# Mutating a minibinder against an oomycete PX domain-containing protein

The target is a PX domain-containing protein from Oomycota, possibly a single domain of it: MHPTKSSFPLNCIQTSVIDARKDARHTEYGIRVYFNLSGKEKVVYRRFSAFLQLQHLAQRHFQDRAYCCGGDRNCLLTKFLEPLFENTEFPKLHGAVFGKNSRAVVRVRLHFLNSFLIQLEEALCKIPPAIITRCENEGCKMTKLIKSFYGHVDL

The starting minibinder is: SEKRRLVDEIVRIRRRLFPGLKDDVEQMARVLRIFQKQSSERALRQILQIAEEAARDAARNPGVPEEERAKRLFDRILLKIADDAGVTATVH

Backbone model:
Amino acid sequence: MHPTKSSFPLNCIQTSVIDARKDARHTEYGIRVYFNLSGKEKVVYRRFSAFLQLQHLAQRHFQDRAYCCGGDRNCLLTKFLEPLFENTEFPKLHGAVFGKNSRAVVRVRLHFLNSFLIQLEEALCKIPPAIITRCENEGCKMTKLIKSFYGHVDL
Amino acid sequence: SEKRRLVDEIVRIRRRLFPGLKDDVEQMARVLRIFQKQSSERALRQILQIAEEAARDAARNPGVPEEERAKRLFDRILLKIADDAGVTATVH
């Protein structure tokens, strides 16, 4: 069976962290999301904790193994994505001596977060299109998690 | 490798300098190990020099609180890491 192309699949997206915005209590990081097929782009702002939550939820998803896309108990994305989420480390830089909004912490986090997004993009690009399509058609939680993180919300 | 030796020495100095700030020192050690592959050997030597200067300053100025000395040192190290990584994104 030949793979079916799908509109705006996860393996046709380019991302980077392009800026950071501060308010009195929080820093948000701007993620540029470029959709290769449409040529459209947008910027989604996420706090550092949202990246940590993405990692945590992905790790839980792959470890759970109870229910997933494709009608089987194993997620089809596991072999492509689990190694990334298991090997990624985000230094939290919490504590008495780290300023959450300090210029130094923000600049180091910009690097870590952008490096992660590049690695995620590379991992997503290795997934066969047929697997991407099956995951989208079967309601894969991992697919929904990533799309939601990029601000791709179905109404 | 030489980069690992440099990181180990930087961490050893900082553990000695800040015995009351164990968790913060270990967080910074984790940052240094993550950047070890990306950081140049020159950048790590500059960070080592920064840590050694902080050790000498602590001996000369014992009245500065441990937490304040750690904040100053950690900020210098983090900025050096960011500069070595070539961070270009805008902070607003």

All structures and effects on binding here are computed predictions, not laboratory measurements.

## Around the target's loop and strand

Asp24, in the binder's helix 2, lies against the target's Val97 and Phe98. Does Asp24Gln give better predicted affinity than the starting design has?

No, about equal affinity, so the starting design remains the running best. Glutamine touches the same residues, which suggests that the negative charge matters little here.

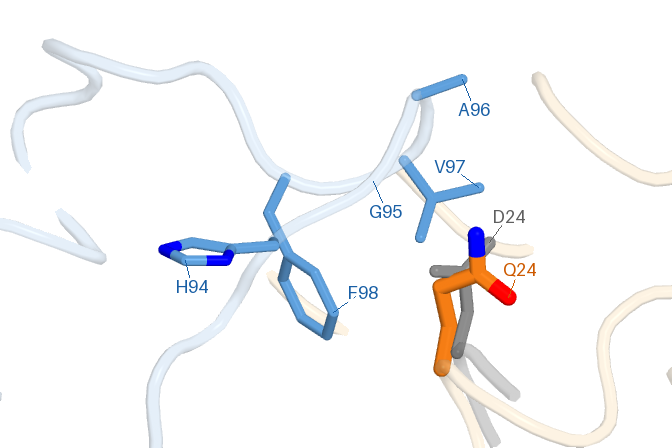
Asp24Gln beside the target's Val97 and Phe98, with the old side chain gray, the new one orange and target residues blue. In every panel, a dashed line is a polar contact in that particular model; the description keeps to bonds found in a majority of the models.

The binder's last residue, His92, hydrogen-bonds to the target's Asp19, touches Asp19 and Arg21, and pairs its backbone with Ala20. Does His92Asp help or harm predicted binding?

It harms. The backbone pairing and Arg21 contact survive, but contact with Asp19 disappears, probably because the two carboxylates repel each other.

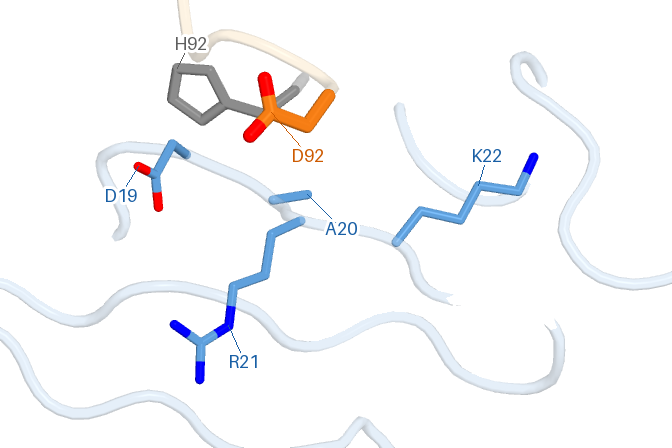
His92Asp with the target's Asp19, Ala20 and Arg21.

The binder's Arg30 forms a salt bridge with the target's Glu89, while Glu67 grazes Ala96 and Val97, Phe74 rests on Val97 and Phe98, and Val87 meets Leu110 and His111. Could you say whether combining Arg30His, Glu67Arg, Phe74Ile and Val87Gln is predicted to be favourable?

No, it is strongly unfavourable. Arg67 and Ile74 keep their predecessors' partners, but His30 loses the salt bridge, and Gln87 gives up His111 while hydrogen-bonding to Leu110's backbone. Packing also thins elsewhere on the target's Val97, Ala104 and Phe112. No single mutation can be blamed.

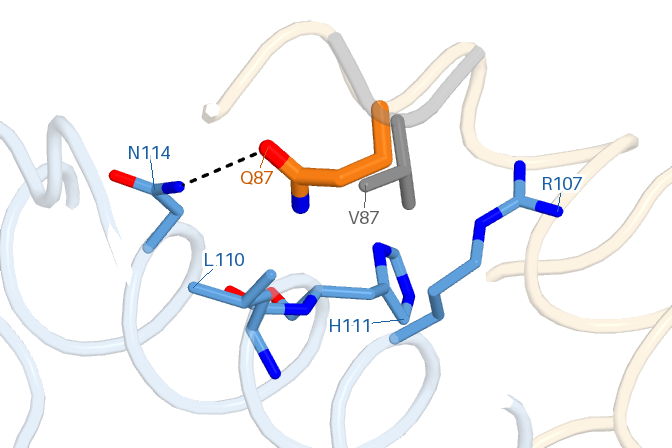
Val87Gln with the target's Leu110 and His111.

## Helix 4 and the binder's tail

Leu79, in the binder's helix 4, touches the target's Ala104. Is the Leu79Glu mutant predicted to improve on the running best?

Yes, it is an improvement and becomes the running best. Glutamate keeps the Ala104 contact and adds salt bridges to the target's Arg103 and Arg107. The gain likely comes from answering positive charges that leucine leaves unmatched.

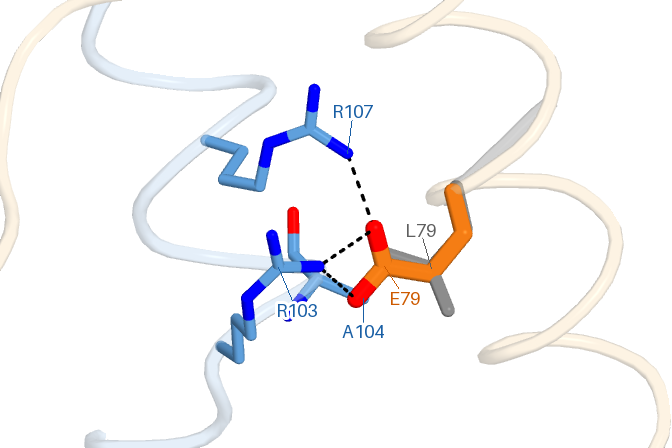
Leu79Glu with the target's Arg103, Ala104 and Arg107.

The binder's Ile34 rests on the target's Glu89, Pro91 and Phe112, Lys71 on Val97, and Asp75 on Ala104, while Glu79 bridges to Arg103 and Arg107. Are Ile34Asn, Lys71Leu, Asp75Tyr and Glu79Asp together likely to make the binder stickier?

No, it is predicted to be far less sticky. The mutant cannot be placed reliably on the target, so there are no trustworthy contacts to explain the loss.

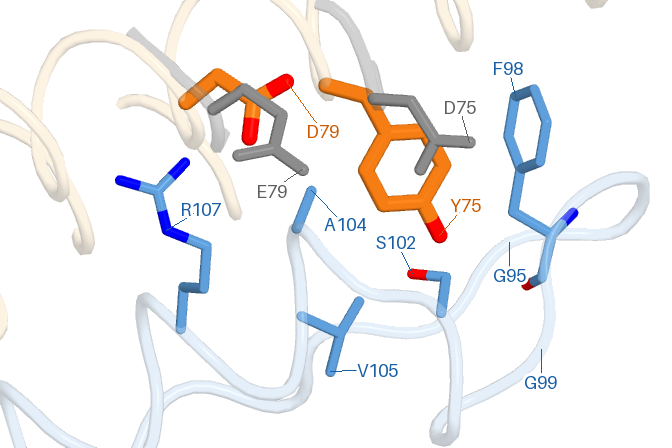
Asp75Tyr and Glu79Asp with the target's Phe98, Ala104 and Arg107.

Thr90, in the binder's tail, makes a backbone hydrogen bond with the target's Ala20. How should Thr90Pro rank against the running best in predicted binding?

Above it, and the mutation is carried forward. Proline keeps that bond and adds packing against the target's Asp19, while the binder's Gln27 gains contact with the target's His94. Proline's ring restricts the backbone and may hold the tail in a shape that suits the target's strand.

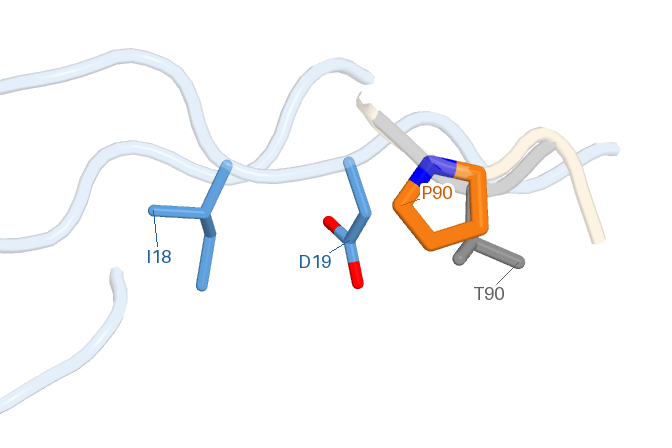
Thr90Pro beside the target's Ile18 and Asp19.

## Near the target's Phe98 and Phe112

The binder's Ile34 covers the target's Glu89, Pro91 and Phe112. Does Ile34Arg give better predicted affinity than the running best has?

No, about equal affinity, and it is not adopted on its own. Arginine loses Pro91 but still touches Glu89 and Phe112, and hydrogen-bonds to Glu89's backbone. The exchange seems to balance out.

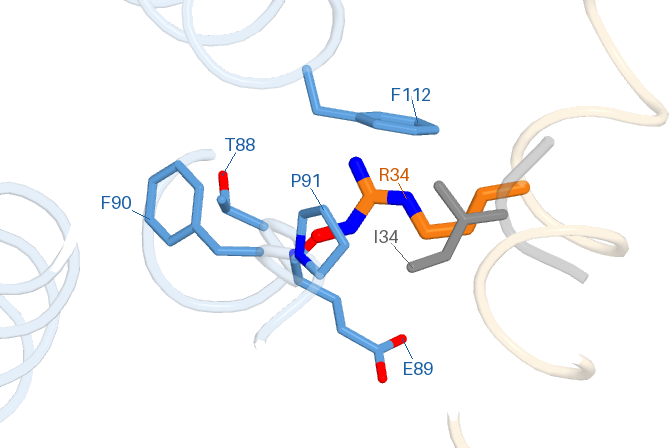
Ile34Arg with the target's Glu89, Pro91 and Phe112.

In the running best, the binder's Lys71 only brushes the target's Val97. Does Lys71Gln help or harm modelled binding?

Neither, really. Glutamine settles more firmly against Val97, but this contact apparently adds too little to matter.

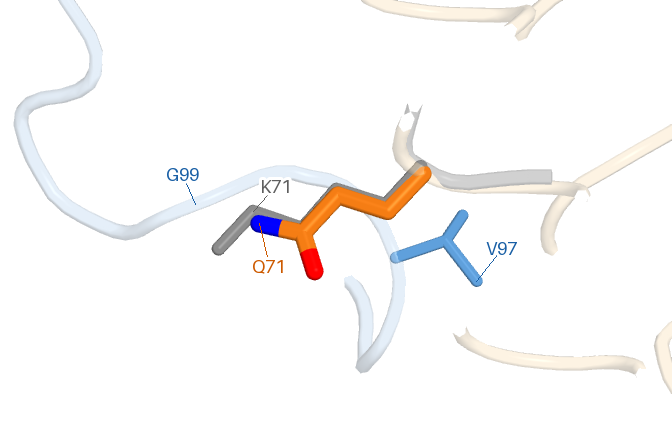
Lys71Gln near the target's Val97 and Gly99.

The binder's Met28 leans on the target's Phe98. Is Met28Leu expected to be a favourable change for binding?

It is neutral. The shorter leucine hardly reaches Phe98. Elsewhere, the binder's His92 regains a hydrogen bond to the target's Asp19, and Gln27 stops packing against His94. Close contact from position 28 appears dispensable.

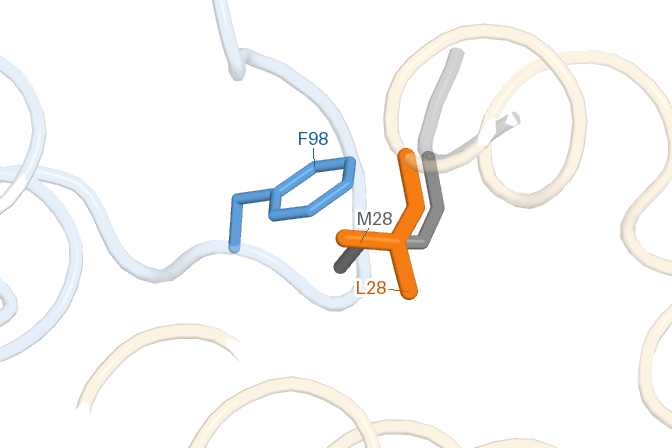
Met28Leu next to the target's Phe98.

The binder's Ile34 still spans the target's Glu89, Pro91 and Phe112. Would you let me know whether Ile34Thr is predicted to improve on the running best?

No, the two are roughly equal. The smaller threonine retains only Phe112, which suggests that this position need not reach Glu89 or Pro91.

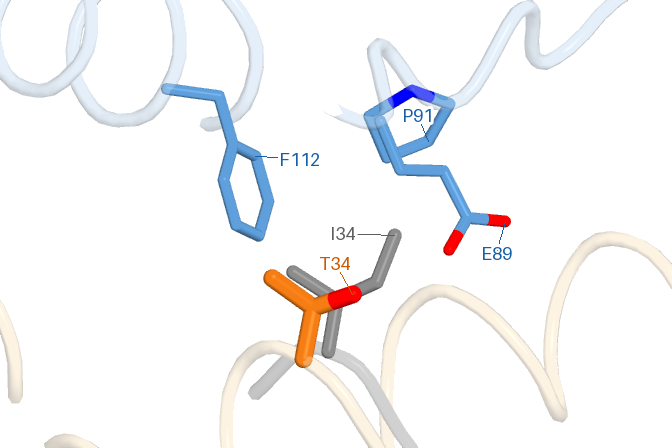
Ile34Thr with the target's Glu89, Pro91 and Phe112.

## Helix 4 against the target's helix

The binder's Ala85 sits against the target's His111. Is Ala85Leu likely to make the binder stickier?

No, predicted binding is essentially unchanged. Leucine also touches His111, while the binder's Asp75, Ile81 and Val87 lose contact with the target's Ala104, Val108 and His111, respectively. The extra bulk seems tolerated without offering any net gain.

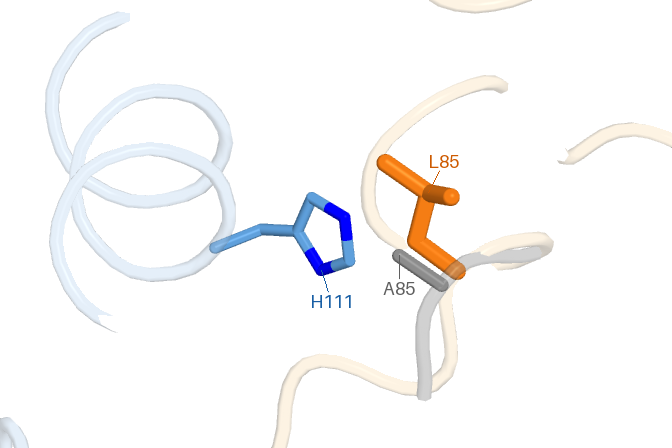
Ala85Leu beside the target's His111.

The binder's Ala82 lies against the target's Arg107. Where should Ala82Val rank in predicted binding?

Far below the running best. Valine touches the target's Val108 as well as Arg107, but the binder's Glu79 loses its salt bridge to Arg103, and Asp75 and Ile81 come away from the target's Ala104 and Val108. The branched side chain probably wedges the helices apart where they approach closely.

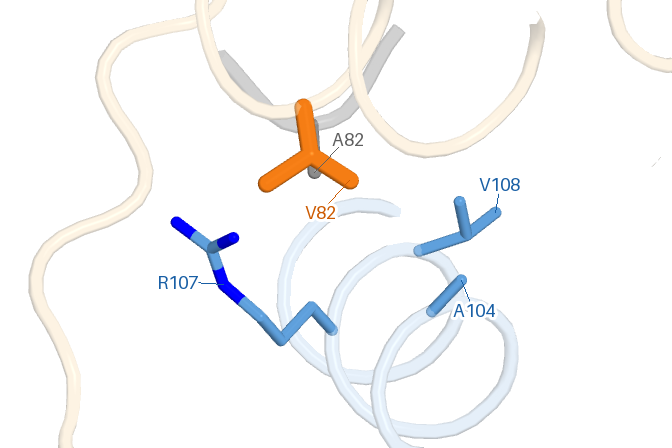
Ala82Val with the target's Ala104, Arg107 and Val108.

The binder's Leu78 nestles among the target's Leu93, Phe98, Ala104, Val105 and Val108. Does Leu78Tyr give better predicted affinity than the running best has?

No, poorer affinity. Tyrosine loses Phe98, and the binder's Gln27 leaves the target's His94 and Phe98, hydrogen-bonding to Lys92's backbone instead. A large ring with a polar tip seems to fit this hydrophobic pocket poorly and disturb the neighbouring loop.

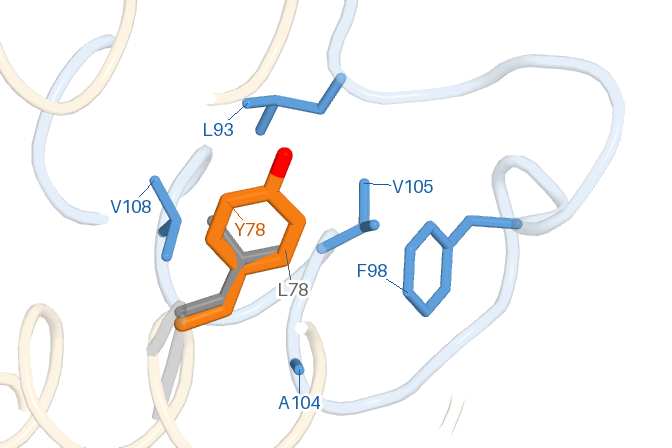
Leu78Tyr among the target's Leu93, Phe98, Ala104, Val105 and Val108.

With the binder's Leu78 filling that same pocket, does Leu78Ile help or harm predicted binding?

It harms, severely. Isoleucine keeps the target's Phe98, Ala104 and Val108 but misses Leu93 and Val105, and the binder's Asp75 loses Ala104. Isoleucine matches leucine in size but branches nearer the backbone, so the pocket appears to select for shape as well as hydrophobicity.

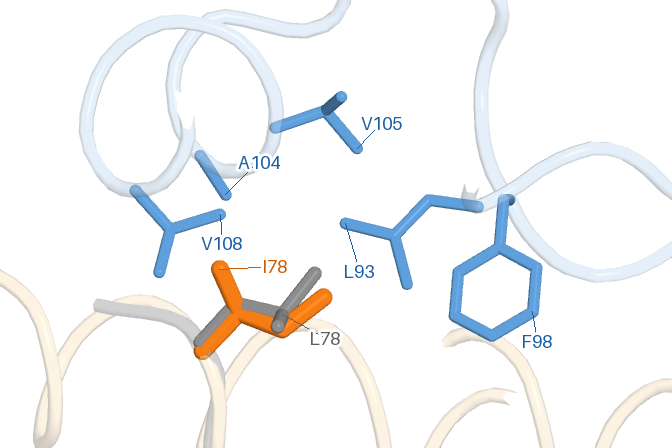
Leu78Ile among the target's Leu93, Phe98, Ala104, Val105 and Val108.

## Helix 2 and its partners across the interface

The binder's Ile34 remains in contact with the target's Glu89, Pro91 and Phe112. Could you say whether Ile34Gln is predicted to be favourable?

It is neither favourable nor harmful. Like arginine, glutamine touches Glu89 and Phe112 and hydrogen-bonds to Glu89's backbone. Every single mutation tried here keeps Phe112, which may explain the tolerance.

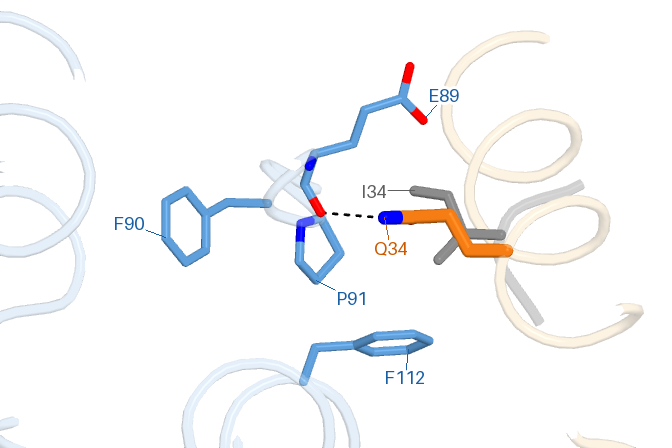
Ile34Gln with the target's Glu89, Pro91 and Phe112.

The binder's Gln27 touches the target's Leu93, His94 and Phe98 and hydrogen-bonds to His94's backbone. Phe35 skims the target's Phe112, Leu78 fills the hydrophobic pocket, and His92 lies along the strand from Asp19 to Lys22. Is a mutant with Gln27Met, Phe35Tyr, Leu78Tyr and His92Tyr predicted to improve on the running best?

No, it is a large step backward, with no dependable bound arrangement. Leu78Tyr is unfavourable alone and methionine cannot make glutamine's side-chain hydrogen bonds, but each mutation's share is unknown.

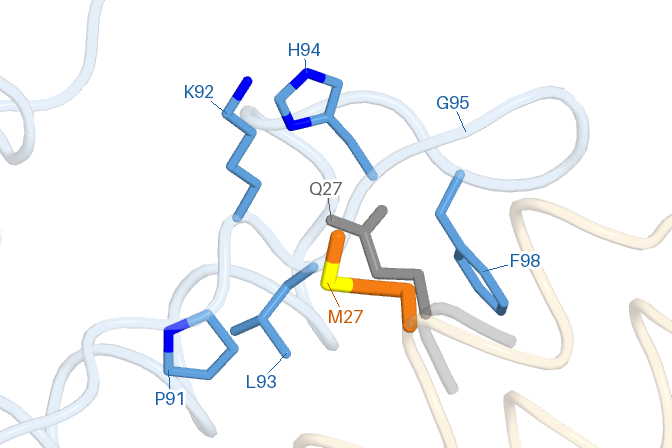
Gln27Met with the target's Leu93, His94 and Phe98.

The binder's Asp24 and Gln27 engage the target's loop from Leu93 to Phe98, Phe35 grazes Phe112, and Glu79 pairs with Arg103 and Arg107. Are Asp24Leu, Gln27Glu, Phe35Asn and Glu79Ala together likely to make the binder stickier?

No, it is expected to be much less sticky, and its placement on the target is uncertain. Alanine cannot form salt bridges, and glutamate ordinarily cannot donate a hydrogen bond to a backbone carbonyl. Both may contribute, though neither is tested alone.

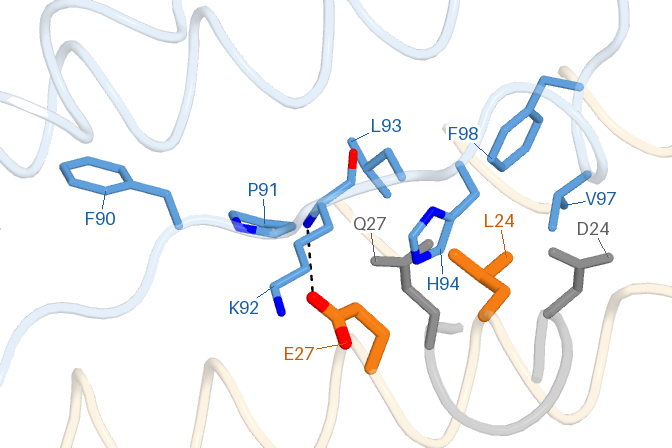
Gln27Glu and Asp24Leu with the target's Leu93, His94, Val97 and Phe98.

The binder's Ile34 meets the target's Glu89, Pro91 and Phe112, Phe35 just reaches Phe112, Glu66 has no lasting target contact, and Val91 rests on Val106. How should a mutant with Ile34Arg, Phe35His, Glu66Gln and Val91Ile rank in predicted binding?

Above the running best, which it replaces. Arg34 touches Glu89 and Phe112, His35 remains marginal, and Gln66 still has no steady partner. Ile91 reaches the target's Lys22 as well as Val106, while the binder's Leu78 loses Val105. Fuller packing of the tail is a plausible reason, but Ile34Arg is neutral alone and the other mutations are never isolated.

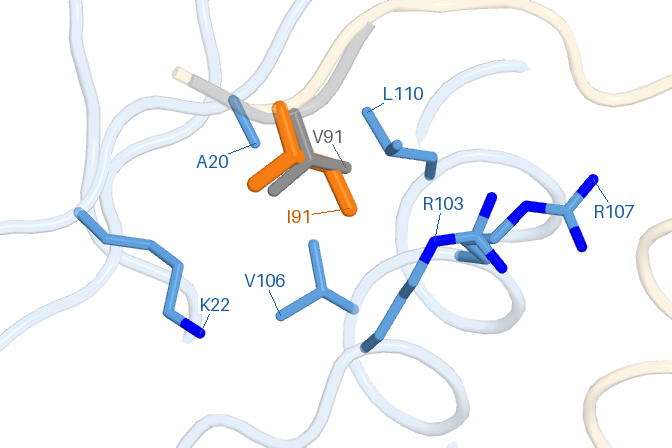
Val91Ile with the target's Lys22, Val106 and Leu110.

## What the target wants from a binder

The best design overall carries Ile34Arg, Phe35His, Glu66Gln, Leu79Glu, Thr90Pro and Val91Ile. It has a confidently modelled interface and is predicted to bind far better than the starting design.

Its sequence is: SEKRRLVDEIVRIRRRLFPGLKDDVEQMARVLRRHQKQSSERALRQILQIAEEAARDAARNPGVPQEERAKRLFDRILEKIADDAGVTAPIH

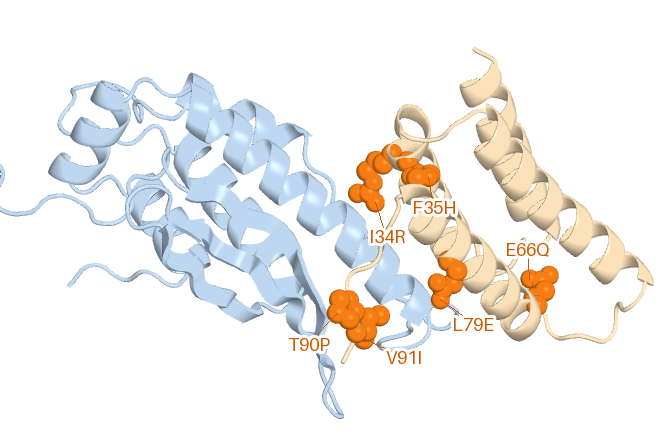
The final complex, with the target pale blue, the binder pale orange and side chains that differ from the start as orange spheres.

On the binder's helix 4, the predictions favor leucine at 78 for the pocket around the target's Leu93, Phe98 and Val108, a small alanine at 82, and glutamate at 79 to pair with the target's Arg103 and Arg107. In the tail, they favor proline at 90 and histidine over aspartate at 92, with the backbone bonded to the target's strand. Isoleucine at 91 belongs to the best combination, though its own contribution is unproven.

The binder's Gln27, Arg30, Phe74 and Val87 also carry modelled contacts and seem worth keeping, although they are changed only in groups. Positions 24, 28, 34, 71 and 85 tolerate the single mutations tried. The predictions argue against extra bulk at 82, tyrosine or isoleucine at 78, and a negative side chain facing the target's Asp19.